The surface covered by the binder was a mixed one, built from helices, a strand segment and loops. Acidic side chains lay on one part of it, lysines and histidines on another, with hydrophobic residues between them. The target was a GTA-gp10 family protein from Pelagibacterium, possibly one domain of it, and the binder was an antibody Fv. Both the structures and the outcomes were computed: a model's scoring of the interface, not a laboratory measurement, stood behind every verdict below.

Target sequence: MAIPTKGEHTVTVGAGEFTLAFTLGACAAIEGQFEGRGLQSILADVQGDDPKVTTLLVIIWAGLKKHHSLTLDEVGDLVTMEEAPLWGEAIAKGLASGSSEARGEANPRKAAKAR

Starting Fv, heavy chain (HC) then light chain (LC): VH: EVQLVESGGGLIQPGGSLRLSCVVSGFTVRRYIMSWIRQAPGKGLEWVSVILPNGKTRYADSVKGRFTISRDSSQNTLYLQMNSLRAEDTAVYYCARPSGQEAAWGQGTLVTVSS VL: DIQMTQSPSPLSASVGDRVTITCQASQDIYGNVNWYQQKPGKAPKLLIHDATSLQAGVPSRFSGSGSGTDFTFTISSLQPEDIATYYCQQDLLSPVTFGGGTKVEIK

Structure prediction before any mutation:
Amino acid sequence: MAIPTKGEHTVTVGAGEFTLAFTLGACAAIEGQFEGRGLQSILADVQGDDPKVTTLLVIIWAGLKKHHSLTLDEVGDLVTMEEAPLWGEAIAKGLASGSSEARGEANPRKAAKAR
Amino acid sequence: EVQLVESGGGLIQPGGSLRLSCVVSGFTVRRYIMSWIRQAPGKGLEWVSVILPNGKTRYADSVKGRFTISRDSSQNTLYLQMNSLRAEDTAVYYCARPSGQEAAWGQGTLVTVSS
Amino acid sequence: DIQMTQSPSPLSASVGDRVTITCQASQDIYGNVNWYQQKPGKAPKLLIHDATSLQAGVPSRFSGSGSGTDFTFTISSLQPEDIATYYCQQDLLSPVTFGGGTKVEIK
Repeated sequence: MAIPTKGEHTVTVGAGEFTLAFTLGACAAIEGQFEGRGLQSILADVQGDDPKVTTLLVIIWAGLKKHHSLTLDEVGDLVTMEEAPLWGEAIAKGLASGSSEARGEANPRKAAKAR
Repeated sequence: EVQLVESGGGLIQPGGSLRLSCVVSGFTVRRYIMSWIRQAPGKGLEWVSVILPNGKTRYADSVKGRFTISRDSSQNTLYLQMNSLRAEDTAVYYCARPSGQEAAWGQGTLVTVSS
Repeated sequence: DIQMTQSPSPLSASVGDRVTITCQASQDIYGNVNWYQQKPGKAPKLLIHDATSLQAGVPSRFSGSGSGTDFTFTISSLQPEDIATYYCQQDLLSPVTFGGGTKVEIK
């Protein structure tokens, strides 16, 4: 059993074990994929009963970058429509943890460059 | 301790087949993204294939239709079945967990395809 | 496919020199570049992921910078044990692709 690191959330989806980390860098990477939009506006696309799939995949991809080396299109292969609600729940838990860590991020240069 | 140990390389004639094995300790192969990467003698690195925890796979165009990545959870082993081998497949083959901070590579096994 | 063009290759320097290796992507990869060190007869070792993040145990003389299409790997003071070939690699899109490598030698 992995011990949760501050600002991280480990989830098991299917057979896979994944650790989501929503650092300032991850959040900047999400924003970089959606020019002109802030994180809260982007997250609104994946909340509720009809989440926007492409936005969900970008958020998962960004959350996995610290611990898992997946391309965007590999994340697309990983996530099924049936599993999307499980990923949505994991993202929400990871973001709640990550809000506290993002205020104390150790490397702000990486967050700026993730654009 | 994480270890990945490749085996099954050797000398084979063009058109032949080989199966490479990568025995893993320190983590469960099925839970992680696993890849094969190769390096022709004196040349750079080339990604070959990936298998995701859900069993989906991707292949480089140069090997598609000829190579098959698979795994055996009971033996904690990753495989690369290589069919219809060509001279240009000559390389050291590495298995890898390509995760960011948890990245791990084996030491490689040499495949030589020559008349 | 995203091509990674790496320079210089090869590179000779003296112990104590600052070494700079550059890598250019054929399209915007934001910060999705990794840097590997490979010593003769050994597997590649990941030194830096996501352009700037040092792996655990990697000496602080190694650093990475850049964004977009242009990335730089720096050894601030070259040591004899740093003789190796260095590769950049993008992991934004499949297939993952590597630069051609930079062999670093001591003068």

Residues were numbered sequentially along each chain. In the starting model, HC R58 formed salt bridges with target D73 and D77, while LC D50 formed one with target K65. HC N54 reached the backbone of target D77 and L78. LC N32 and L92 lay against target W61, and HC I33 sat over target L70. HC Q101 and E102 met target K66 and H67. Each mutant was compared with the running best, which at first was this starting Fv.

### HC Q101D

The change Q101D, in CDR-H3, left predicted binding unchanged, and the running best stayed as it was. Q101 had paired with target K66 through the backbone and packed against it. D101 kept the backbone pairing and turned its shorter, acidic side chain to target H67, making an H-bond there, while neighboring HC E102 lost its own H-bond to H67. One polar contact probably stood in for the other.

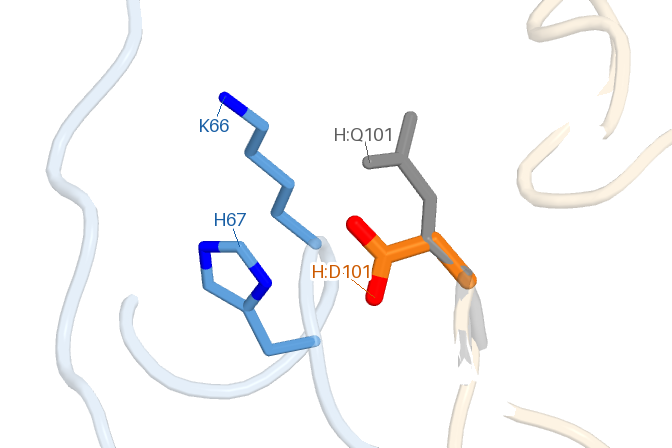
HC Q101D near target K66 and H67, with the old side chain in gray, the new one in orange and the target's residues in blue. Throughout, dashed lines are the polar contacts of just the one model drawn; the description keeps to bonds found in a majority of the models.

### LC D50K

D50K, in CDR-L2, was disfavored by the calculation and was not kept. D50 had formed a salt bridge with target K65. K50 still lay against K65, but now two positive charges met where opposite charges had paired. That swap is the likely reason for the loss, even though LC H49 gained an H-bond to the backbone of K65.

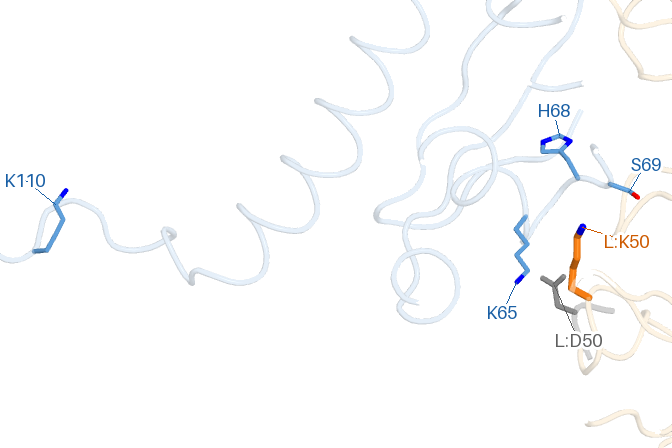
LC D50K, drawn with target K65, H68, S69 and K110.

### LC N32Y

In CDR-L1, the change N32Y was predicted to impair binding, so N32 stayed. The asparagine had packed on target W61 and made an H-bond to target K65. Y32 packed on both residues but no longer had the H-bond, and LC L92 lost its packing on target L72. The added aromatic surface apparently did not make up for the lost polar contact.

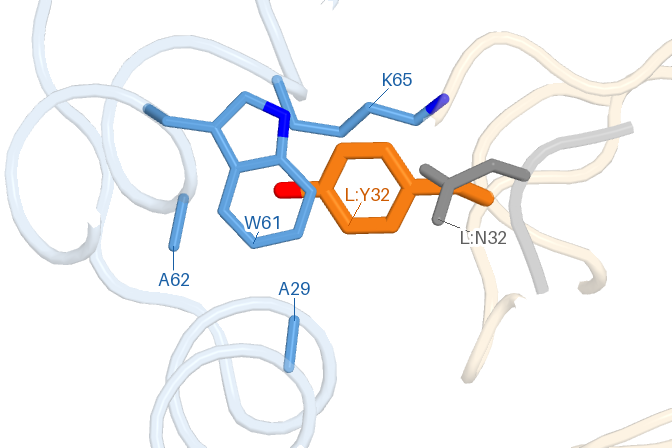
LC N32Y beside target W61 and K65, with A29 and A62 also drawn.

### HC R58Y

R58Y, in CDR-H2, scored below the running best and was dropped. R58 had formed salt bridges with target D73 and D77. Y58 kept an H-bond to D77 and packed on D77 and E74, but a neutral tyrosine cannot form a salt bridge. On this acidic part of the target, the missing positive charge probably mattered most.

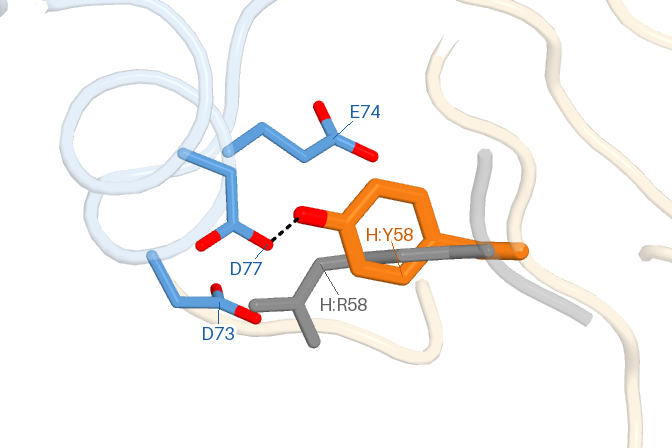
HC R58Y against target D73, E74 and D77.

### HC I33A

With I33A, in CDR-H1, predicted binding was improved, and this mutant became the running best. I33 had packed on target L70, whereas the much smaller A33 made only slight contact with L70, S69 and E74. Around it, HC R31 gained a backbone H-bond to target H68, and HC P53 packed on target L78. Less bulk at this position may have let the neighboring loops settle closer, though the contacts do not prove it.

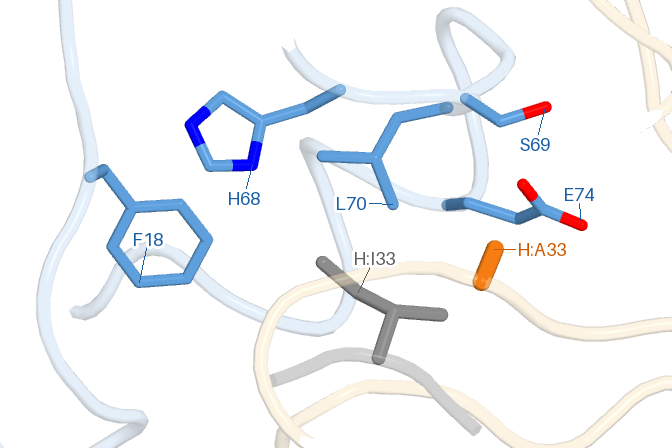
HC I33A with target F18, H68, S69, L70 and E74.

### HC N54G

On the background now carrying A33, the CDR-H2 change N54G was scored as roughly equal to the running best and was not carried forward. N54 had packed on target A15 and L78, and its side chain had an H-bond to the backbone of D77. G54 had no side chain to do either, but its backbone paired with A15, and HC K56 took up an H-bond to the backbone of D77. These replacements plausibly offset the loss.

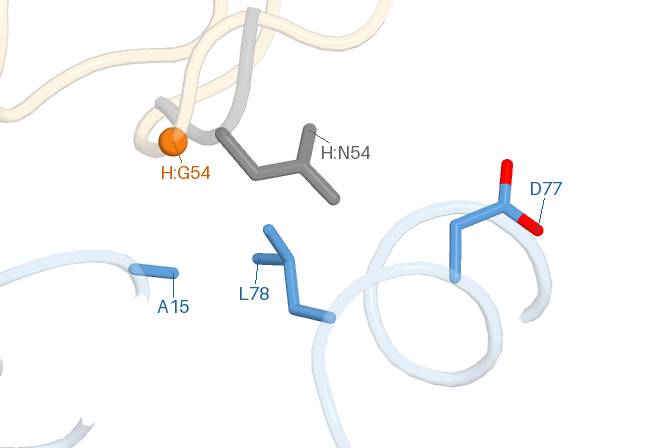
HC N54G at target A15, D77 and L78.

### HC N54R

The same position was then given a long, charged side chain, N54R, and the calculation disfavored it; N54 was retained. R54 still packed on target A15 and L78, but the H-bond to the backbone of D77 was gone. Glycine had lost that bond too, without penalty, but new H-bonds had appeared around it. None did so here, which may account for the difference.

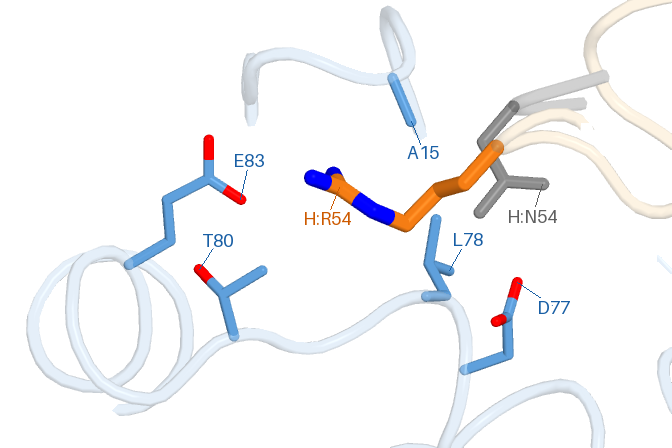
HC N54R near target A15, D77 and L78, with T80 and E83 also shown.

### HC R97Y

Swapping arginine for tyrosine at the base of CDR-H3, R97Y, made no clear difference to predicted binding, and R97 remained. Both side chains packed on target S69. Elsewhere, HC R31 lost an H-bond to target T19. R97 had no charged partner on the target, so giving up its charge probably cost little.

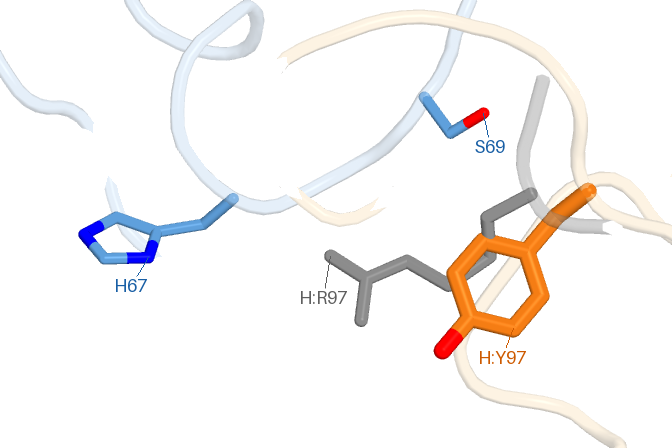
HC R97Y over target H67 and S69.

### LC Y30S

The change Y30S, in CDR-L1, was favored by the calculation and joined I33A in the running best. Y30 had packed on target G32 and Q33, while the smaller S30 packed on G32 alone. On the other chain, the backbone of HC A33 paired with that of target H68, and HC R31 packed on H68. The local contacts shrank, so they do not explain the gain, and the link to the distant changes is uncertain.

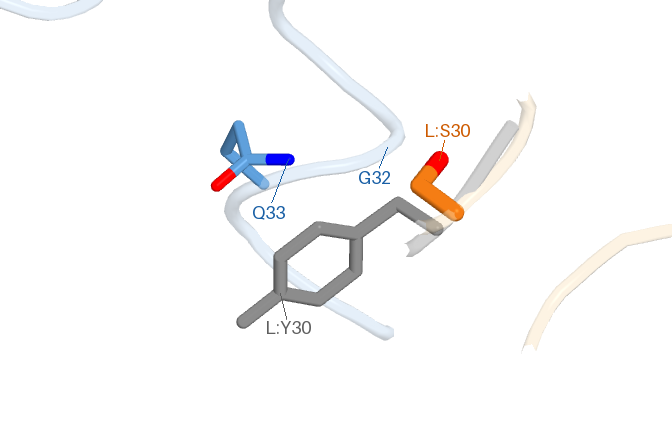
LC Y30S beside target G32 and Q33.

### HC S99R

S99R, in CDR-H3, came out level with the running best, which kept S99. The backbone H-bond from this position to target S69 survived, and the R99 side chain added another to the backbone of S69. HC R58 also gained contacts with target D73 and E74, but HC R31, Y32 and A33 lost contacts with H67 and H68. Gains and losses seem to have balanced.

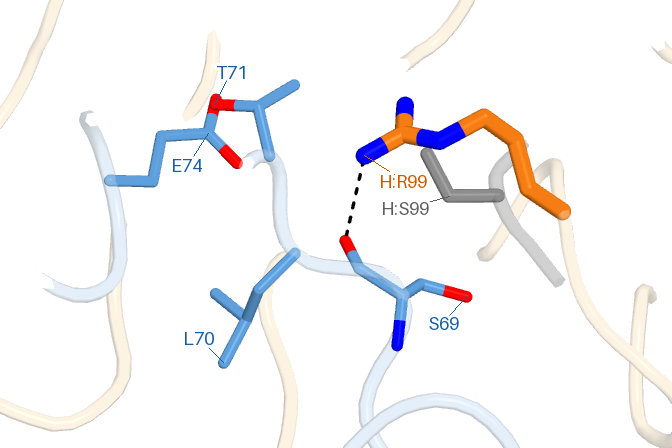
HC S99R, drawn with target S69, L70, T71 and E74.

### HC E102L

Predicted binding was unchanged by E102L, also in CDR-H3, and E102 stayed in place. L102 packed on target K66 and H67 just as E102 had, but could not form the H-bond to H67. HC R31 and A33 lost contacts as well, while HC R97 gained packing on target S69. The retained packing may have been enough to hold the score.

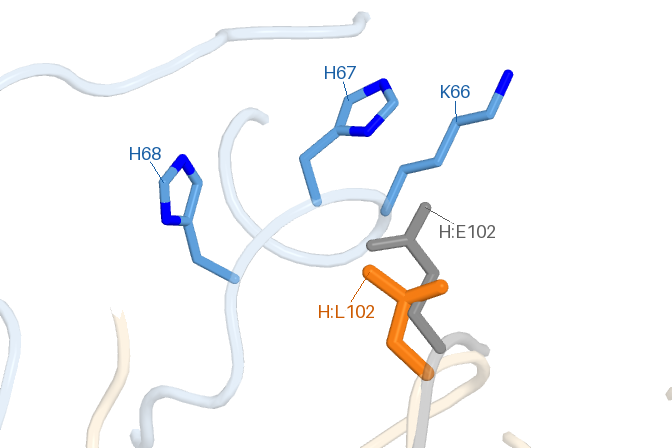
HC E102L against target K66, H67 and H68.

### HC V50N

At the start of CDR-H2, the polar change V50N gave no predicted advantage or penalty, and the running best was not altered. V50 had only grazed target E74, whereas N50 made an H-bond to it. HC K56 gained a salt bridge with target D77, yet HC Y32 and A33 lost H-bonds to H67 and H68. The new polar contacts were probably offset by those losses.

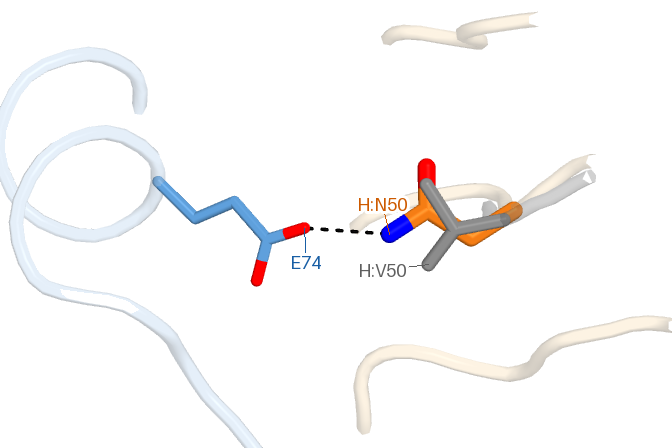
HC V50N facing target E74.

### HC V50A

Trimming the same residue, V50A, also scored about even with the running best, and V50 was kept. Valine and alanine alike made only slight contact with target E74, and no other contact changed. A side chain that contributed so little could presumably be shortened at little cost.

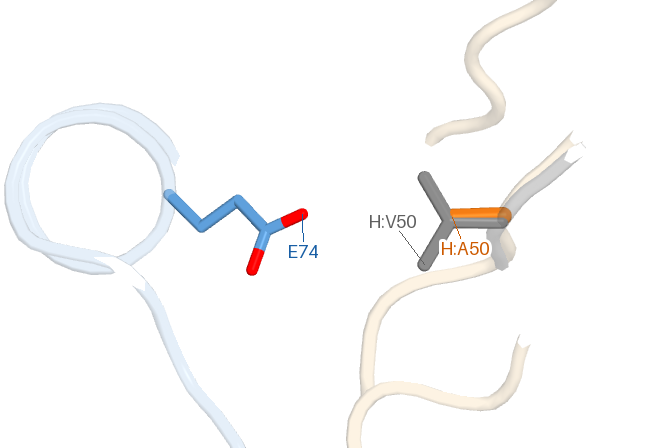
HC V50A facing target E74.

### HC L52P

L52P, in CDR-H2, was neither favored nor disfavored, so L52 remained. Both residues packed on target E74. HC N54 lost its packing on target A15, and LC S94 gained packing on target T71. With the direct contact preserved, a similar score is unsurprising.

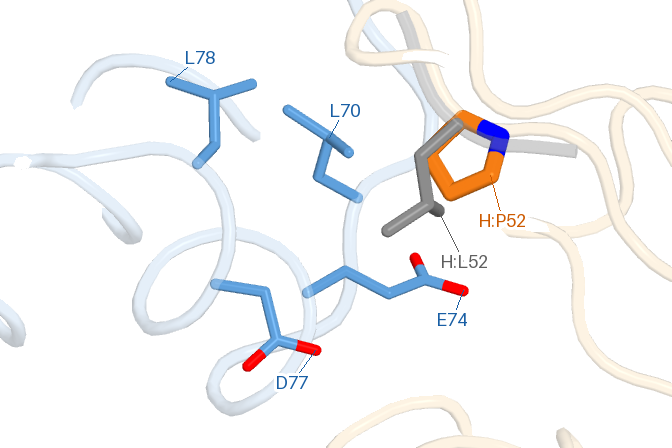
HC L52P near target L70, E74, D77 and L78.

### HC R31S

For R31S, in CDR-H1, the calculation again found no clear difference, and R31 stayed. R31 had formed a salt bridge with target E17, H-bonds to E17, T19 and H68, and packing on H68. The short, neutral S31 only grazed F18 and H68, and the backbone pairing between HC A33 and H68 also disappeared. So large a loss would be expected to lower the score, and the contacts do not explain why it held.

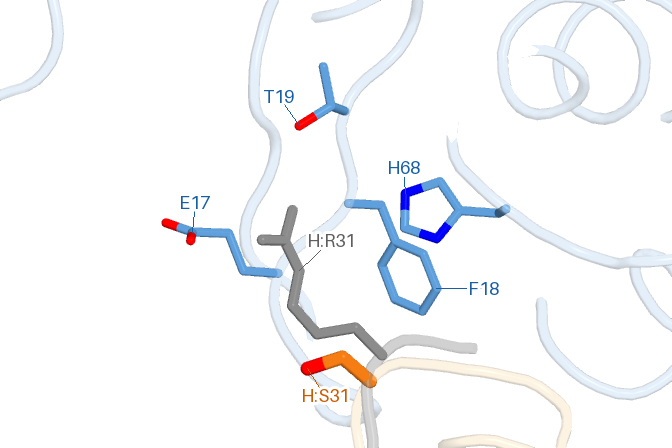
HC R31S among target E17, F18, T19 and H68.

### LC L93V

The conservative change L93V, in CDR-L3, left predicted binding about the same and was not adopted. L93 had packed on target D73, while the slightly smaller V93 made only light contact with D73 and T71. HC R58 gained an H-bond to the backbone of D73. Losing a little hydrophobic surface beside an acidic residue probably mattered little.

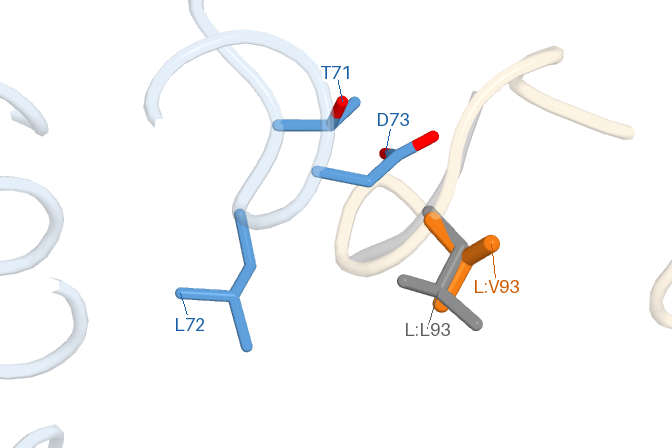
LC L93V by target T71, L72 and D73.

### The overall best

The best design carried two changes, HC I33A and LC Y30S, and its predicted binding was far better than that of the starting Fv.

Final Fv: VH: EVQLVESGGGLIQPGGSLRLSCVVSGFTVRRYAMSWIRQAPGKGLEWVSVILPNGKTRYADSVKGRFTISRDSSQNTLYLQMNSLRAEDTAVYYCARPSGQEAAWGQGTLVTVSS VL: DIQMTQSPSPLSASVGDRVTITCQASQDISGNVNWYQQKPGKAPKLLIHDATSLQAGVPSRFSGSGSGTDFTFTISSLQPEDIATYYCQQDLLSPVTFGGGTKVEIK

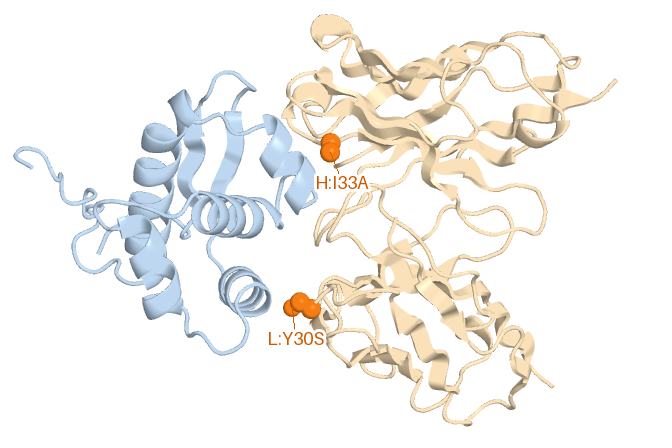
The whole final complex, with the target in pale blue, the binder in pale orange and the side chains that differ from the start as orange spheres.

### What this target wants from a binder

The predictions favored charge matched to the target. HC 58 needed arginine for target D73 and D77, where tyrosine fell short, and LC 50 needed an acid for K65, where lysine was disfavored. At LC 32, asparagine, able to H-bond K65 beside W61, was preferred to tyrosine.

Small side chains were favored at HC 33 (alanine over isoleucine) and LC 30 (serine over tyrosine), although the second gain lacks a clear explanation and was seen only with A33 present. HC 54 accepted asparagine or glycine, but arginine is best avoided.

The substitutions tried at HC 31, 50, 52, 97, 99, 101 and 102 and at LC 93 made little predicted difference, so many contacts at a position did not guarantee that it was sensitive. HC P53, LC L92 and LC S94 also touched the target in the final model but were never varied, so their importance remains open.